Edits to a minibinder against ribosomal silencing factor RsfS

The starting design was a 67-residue minibinder that met the bacterial protein RsfS mainly through its first and third helices.

Target sequence: MLSAARIAAEAALAKKAEDVVILDVRGLTSYADYFVLATGTSDRQVMAIADSIQEEMRKAGHRELGIEGYELGEWVLLDFGDVVAHVFDEETRRLYDIEGLWAEAPRISME

Starting binder: MLSKRYLTLFTGALREHGYPPPRDREEFERLRAYFEEAVERRLRSGRTPREIAREAAREAIERIRRR

Folding the sequences together gives this model.
């Protein structure tokens, strides 16, 4: 579902997300094929990025299975099954370093 | 625990140490419990969540291998 991952990534870029990356986690875990990472510079932008991803994925026919962390706007996870989007503020992205934790996963940069 | 944010940290940390996917649900839950205990002990350590996840996974793996 790389095309779905790219839709999520483009939706994040439409809200001026920074550091947008797609991680290919196929074969590394059983619960997703792709992680989409994005950064907002404020809790409000994080929420706006998450809203954009939700809307564009819904329009493309990808059902949302769950959402975590939306209210705080620090780390929002959007679960679409094969694609999981992670939207962080800048500090939280640095502290959790999901890219580093999953360094084994090939990266598809949107930048 | 059903949180996908938690699963992202937990499973990623196991992979970082080269630990293979758990063989069955029992091993998965045992590793998860060990990892949670190790994280809990480190919450006020001043370490980043990334550092905590890495060390907690190492400890969990060591415990499962001693069984």
């Amino acid at each position: 579902m790389l095309s779905a991952a790219r839709i999520a990534a483009e939706a994040a870029l439409a809200k001026k997300a920074e550091d947008v990356v797609i991680l290919d986690v196929r074969g590394l875990t059983s619960y997703a094929d792709y992680f989409v990472l994005a950064t907002g510079t404020s809790d409000r932008q994080v929420m706006a990025i998450a809203d954009s991803i939700q809307e564009e994925m819904r329009k493309a026919g990808h059902r949302e299975l769950g959402i975590e962390g939306y209210e705080l706007g620090e780390w929002v996870l959007l679960d679409f099954g094969d694609v999981v989007a992670h939207v962080f503020d800048e500090e939280t992205r640095r502290l959790y370093d999901i890219e580093g934790l999953w360094a084994e996963a090939p990266r598809i940069s949107m930048e | 625990m059903l949180s996908k944010r938690y699963l992202t940290l937990f499973t990623g940390a196991l992979r970082e140490h080269g630990y293979p996917p758990p063989r069955d649900r029992e091993e998965f839950e045992r590793l998860r419990a060990y990892f949670e205990e190790a994280v809990e002990r480190r919450l006020r350590s001043g370490r980043t969540p990334r550092e905590i996840a890495r060390e907690a996974a190492r400890e969990a793996i060591e415990r499962i291998r001693r069984r």

All structures and outcomes here were computed, so statements about binding reflect predicted interfaces and not measurements.

Binder helix 1 lay against the target's strands and neighbouring loops. Its K4 and R5 formed salt bridges with target D79 and E68, while T8 nestled among target F35, H86, I98 and W102. At the start of helix 3, binder P49 and R50 met the target stretch from L95 to L101. Each mutant was built on, and compared with, the best design so far, called the baseline.

1. R15Q with R50A scored above the starting design. In helix 1, position 15 exchanged a salt bridge with target E104 for a hydrogen bond to the L101 backbone and packing on W102. In helix 3, A50 kept the backbone hydrogen bond to target L95 but gave up arginine's salt bridge with D97. Binder R54 took over that bridge and, along with E16, gained contact with target L101, perhaps because alanine made room. Neither edit could be credited alone, and both entered the baseline.

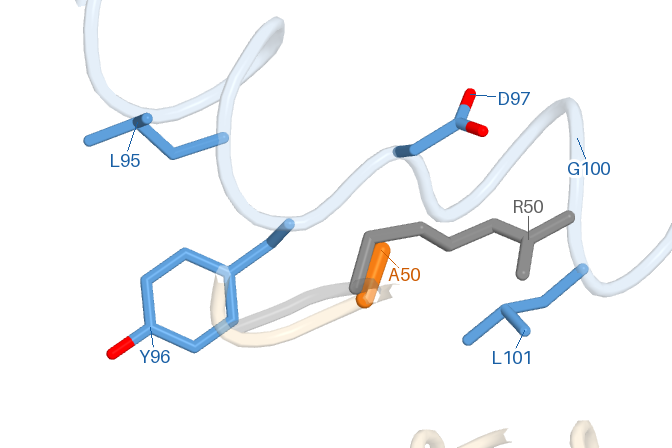
R50A beside target L95, Y96, D97 and L101, with the old side chain gray, the new one orange and target residues blue. Dashes in these pictures mark polar contacts in a single prediction; the description keeps to bonds found in a majority of the models.

2. P49D with R54K ranked far worse than the baseline, and no reliable pose emerged. Both sites lay in helix 3, where P49 had rested on target L95 and Y96, and R54 had paired with D97. Aspartate may have been too polar for that hydrophobic patch, while lysine kept the charge but lacked arginine's broad hydrogen-bonding group.

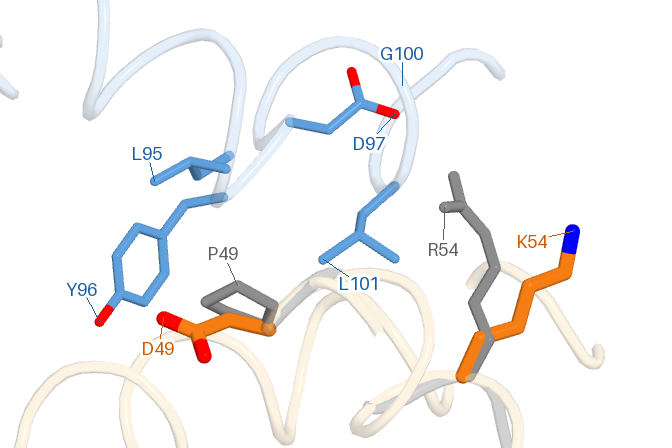
R54K and P49D laid onto the earlier pose, near target L95, Y96, D97 and L101.

3. With L7V and A13L, both in helix 1, the modelled interface deteriorated sharply, leaving the binder's placement uncertain. L7 had packed against target Y31, whereas A13 had only grazed L101. Valine is shorter and less suited to helices than leucine, and the larger residue at 13 may have crowded its surroundings.

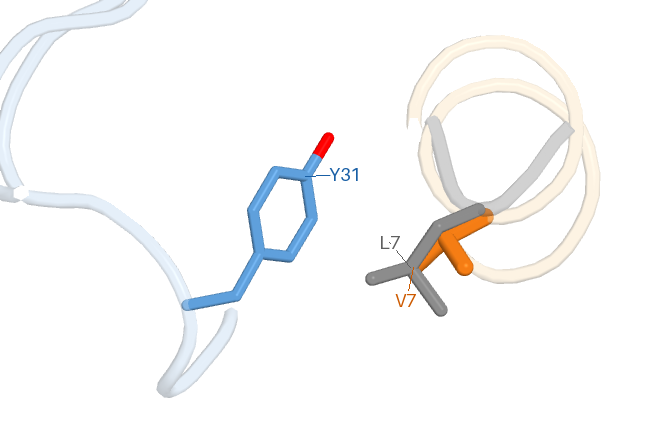
L7V beside target Y31.

4. T8V and G12F scored far below the baseline and gave no dependable complex. In helix 1, T8 had hydrogen-bonded to target Y31 and W102 while touching F35, H86 and I98. Valine preserved its shape without the hydroxyl. G12 had sat just off target L101 and W102, plausibly in too tight a space for a phenyl ring.

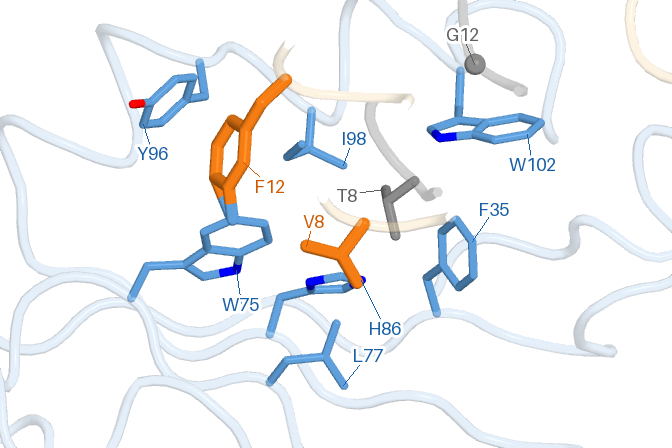
T8V and G12F among target F35, W75, H86, I98 and W102.

5. The modelled interaction became much weaker with L9F and R54E, and the pose was unresolved. Helix 1 residue L9 had fitted against target W75, Y96 and I98, where a rigid ring might not be accommodated. Glutamate at 54 reversed the charge that had paired with target D97, probably turning attraction into repulsion.

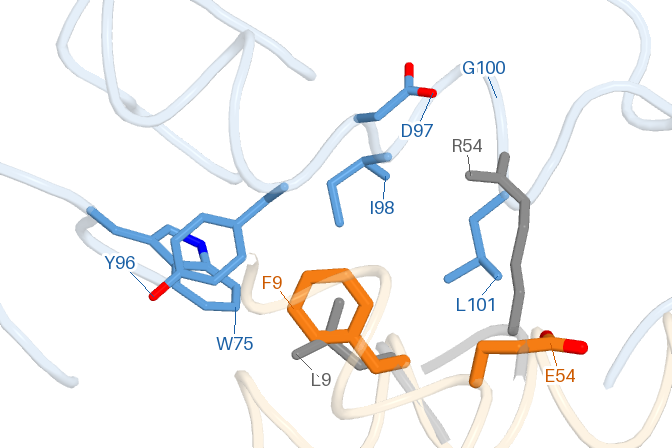
L9F and R54E near target W75, Y96, D97 and I98.

6. R5Q with P49R was expected to reduce affinity greatly, and no convincing pose was found. R5 had lain across target W75 and L77, bonding to the W75 backbone and pairing with E68. Neutral glutamine could not supply that salt bridge, and arginine at 49 brought a charge to a site that had faced hydrophobic target L95 and Y96.

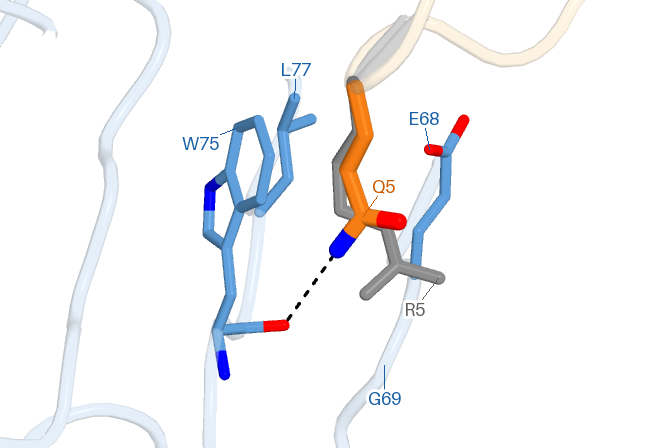
R5Q near target E68, W75 and L77.

7. The mutant carrying T11G and T48V ranked much worse and could not be placed with confidence. T11 had touched target Y31 and W102, so glycine removed a packing group and may have loosened helix 1. T48, in the loop before helix 3, had touched target L95. Valine lacks the hydroxyl with which threonine often caps a helix.

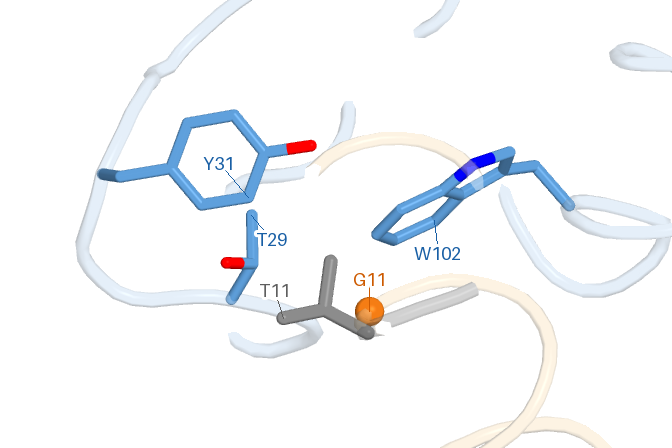
T11G near target T29, Y31 and W102.

8. K4A with R54Y fell far below the baseline in score. A4 retained the backbone hydrogen bond to target E68 and contact with L77, but lost the D79 salt bridge and packing on Y31. Y54 made no lasting target contact, and binder T8 lost its hydrogen bonds to target Y31. Removing a salt bridge from each of the two helices probably contributed.

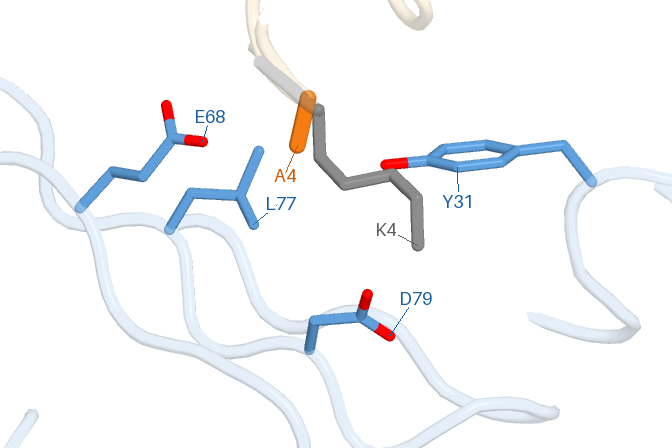
K4A near target Y31, E68, L77 and D79.

9. K4R and A50F made the modelled interface deteriorate markedly. R4 kept lysine's contacts and added a hydrogen bond to the target Y31 backbone. F50 still bonded to the target L95 backbone but shifted its packing from Y96 to D97, G100 and L101. The R54 salt bridge, the E16 contact and the T8 backbone bond to target Y31 disappeared. The ring may have intruded on R54, although R4 was not tested separately.

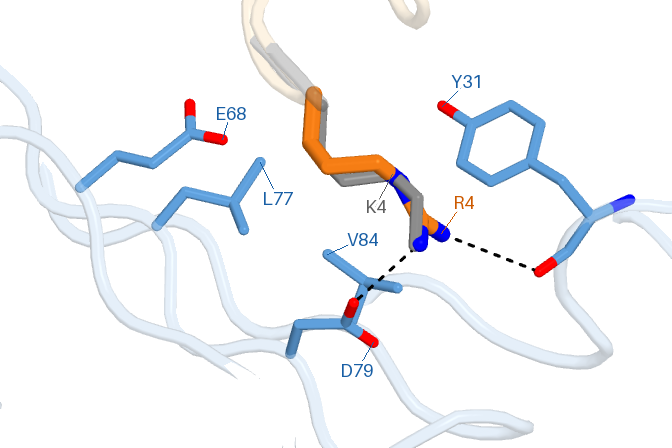
K4R near target Y31, E68, L77 and D79.

10. R5W with L7F ranked far worse, yielding no trustworthy pose. Tryptophan could not reproduce the salt bridge from R5 to target E68, and phenylalanine changed the shape that L7 had presented to target Y31. Two rigid rings may have been difficult to fit along this part of helix 1.

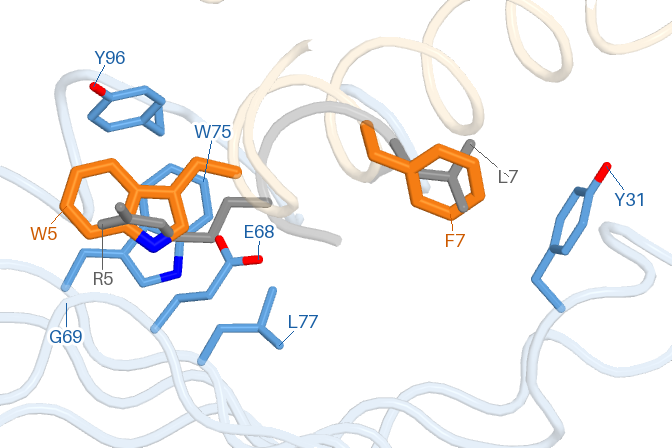
R5W and L7F near target Y31, E68, W75 and L77.

11. K4L and R5I left the modelled interaction much weaker. Both new residues kept backbone hydrogen bonds to target E68 and packed on L77. However, the salt bridges to target D79 and E68 were gone, as were the bond to the W75 backbone and the contacts of position 4 and the T8 backbone with Y31. Hydrophobic packing apparently could not replace positive charge beside these acidic residues.

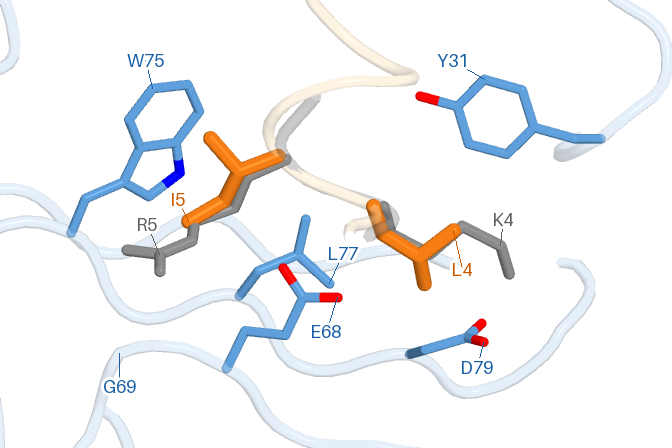
R5I and K4L near target E68, W75, L77 and D79.

12. G12Y with P49H scored far lower, with no settled binding position. Tyrosine, like phenylalanine earlier, put a large ring where glycine had skimmed target L101 and W102, which suggested crowding. Histidine also replaced proline's compact, nonpolar contact with target L95 and Y96.

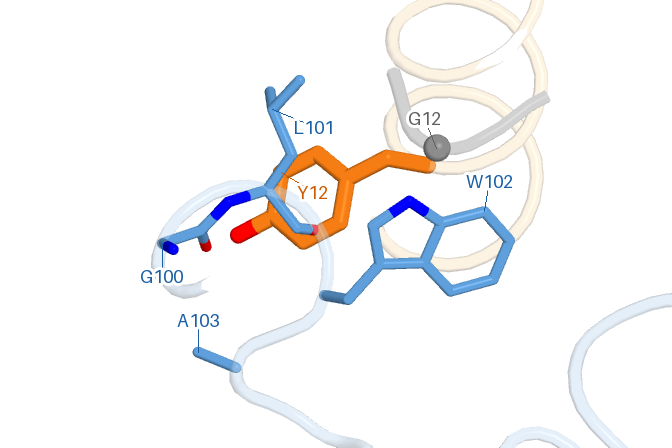
G12Y laid onto the earlier pose, near target G100, L101, W102 and A103.

13. L9R and T48I were expected to cut affinity substantially, and the predicted pose was unreliable. Arginine introduced a charge where leucine had packed among target W75, Y96 and I98, probably a costly place to bury one. Isoleucine, like valine before it, removed the hydroxyl at position 48, beside target L95.

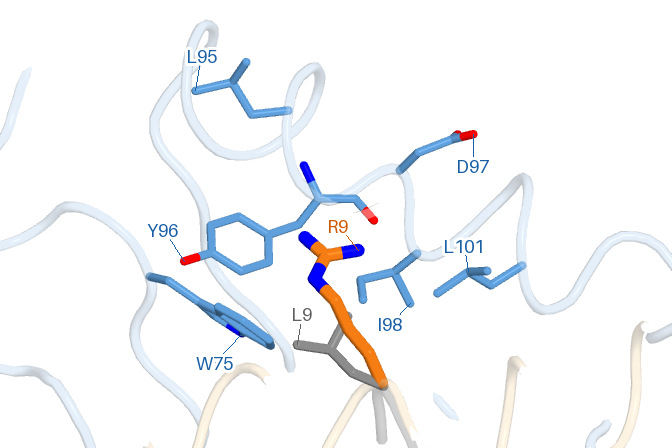
L9R laid onto the earlier pose, near target W75, Y96 and I98.

14. With T11L and E16L, the modelled interface improved. Both helix 1 positions kept their partners, L11 packing on target Y31 and W102, and L16 on L101. Leucine plausibly suited these aromatic and aliphatic surfaces better than the polar residues had, and it also favors helices. Binder T8 lost its backbone hydrogen bond to target Y31, so that bond appeared dispensable. The pair was carried forward, with neither edit's share isolated.

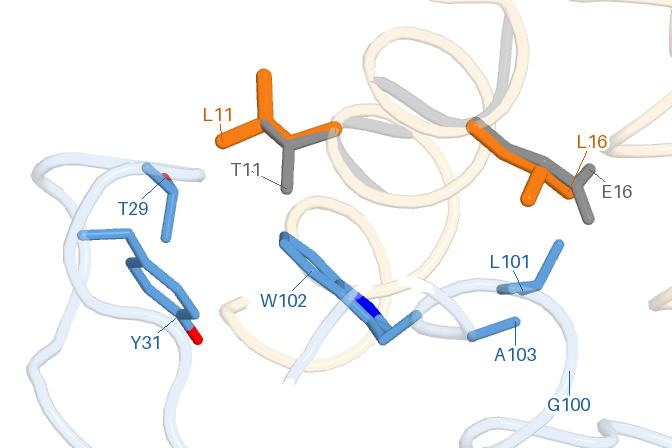
T11L and E16L near target Y31, L101 and W102.

15. L9I with P21A ranked far worse than the updated baseline. I9 still met target W75 and Y96 and added L101, while loop position 21 lost its faint touch on target L28. In helix 3, A50 lost its hold on target L95 and Y96, and R54 its bridge to D97. Isoleucine's different branching may have shifted that helix, but the local contacts did not establish a cause.

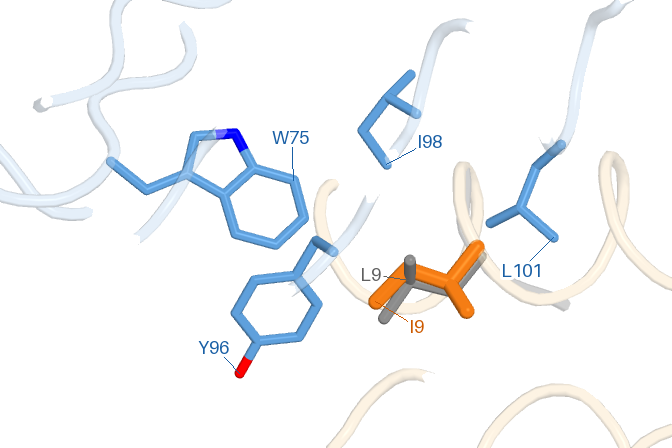
L9I near target W75, Y96, I98 and L101.

16. S3K and P49M scored well below the baseline, a large drop. Position 3, just before helix 1, remained marginal to target E68. M49 kept contact with target L95 and Y96, and binder L9 gained L101, but neighbouring T48 and A50 lost their contacts, including the backbone bond to target L95. The longer methionine may have held the start of helix 3 away from the target.

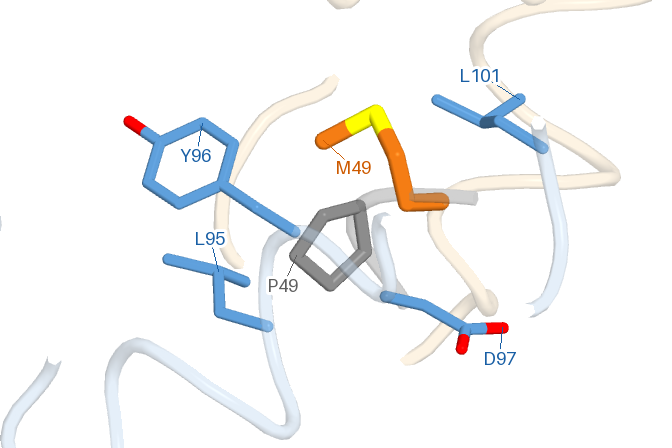
P49M near target L95, Y96, D97 and L101, with the old binder laid onto the new pose.

17. The modelled interaction weakened greatly with S3H and A50W, and no pose was credible. S3 had scarcely reached target E68, whereas A50 had hydrogen-bonded to the target L95 backbone and packed on Y96. As with phenylalanine at 50, a bulky ring probably obstructed this close approach, though histidine's part remained unknown.

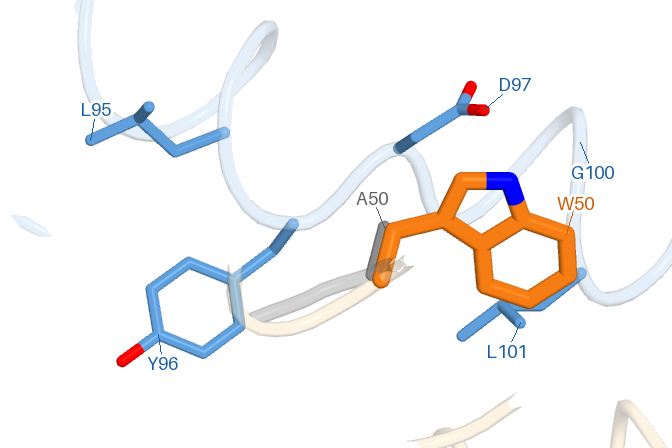
A50W laid onto the earlier pose, near target L95, Y96, D97 and L101.

The best design was mutant 14, which carried T11L, R15Q, E16L and R50A. It ranked far better than the start, and its interface was predicted with confidence.

Final binder: MLSKRYLTLFLGALQLHGYPPPRDREEFERLRAYFEEAVERRLRSGRTPAEIAREAAREAIERIRRR

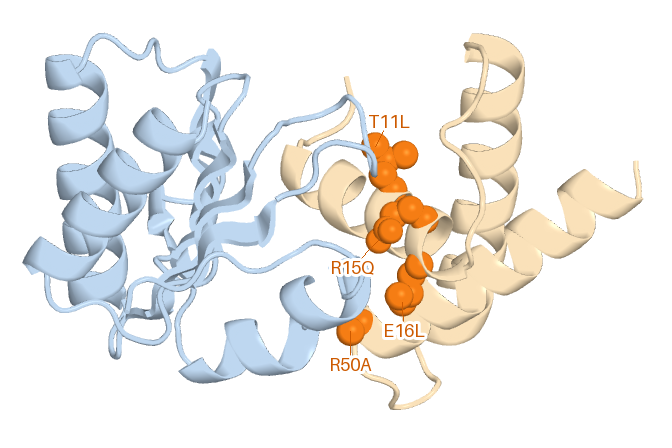
The final complex, with the target pale blue, the binder pale orange and side chains that differ from the start as orange spheres.

Because edits came in pairs, the preferences of single positions remained inferences. The predictions favored positive charges at binder positions 4, 5 and 54, facing target D79, E68 and D97. Along helix 1, they favored leucines at 7, 9, 11 and 16 against target Y31, W75, Y96, W102 and L101, with T8 in its pocket and Q15 bonding to the target L101 backbone. Around the start of helix 3, they favored compact T48, P49 and A50, which preserved the backbone hydrogen bond to target L95 and seemed to leave room for R54. They disfavored mutants that removed the remaining salt bridges, put large rings at 12 or 50, or replaced L9 or P49, even with other hydrophobic residues.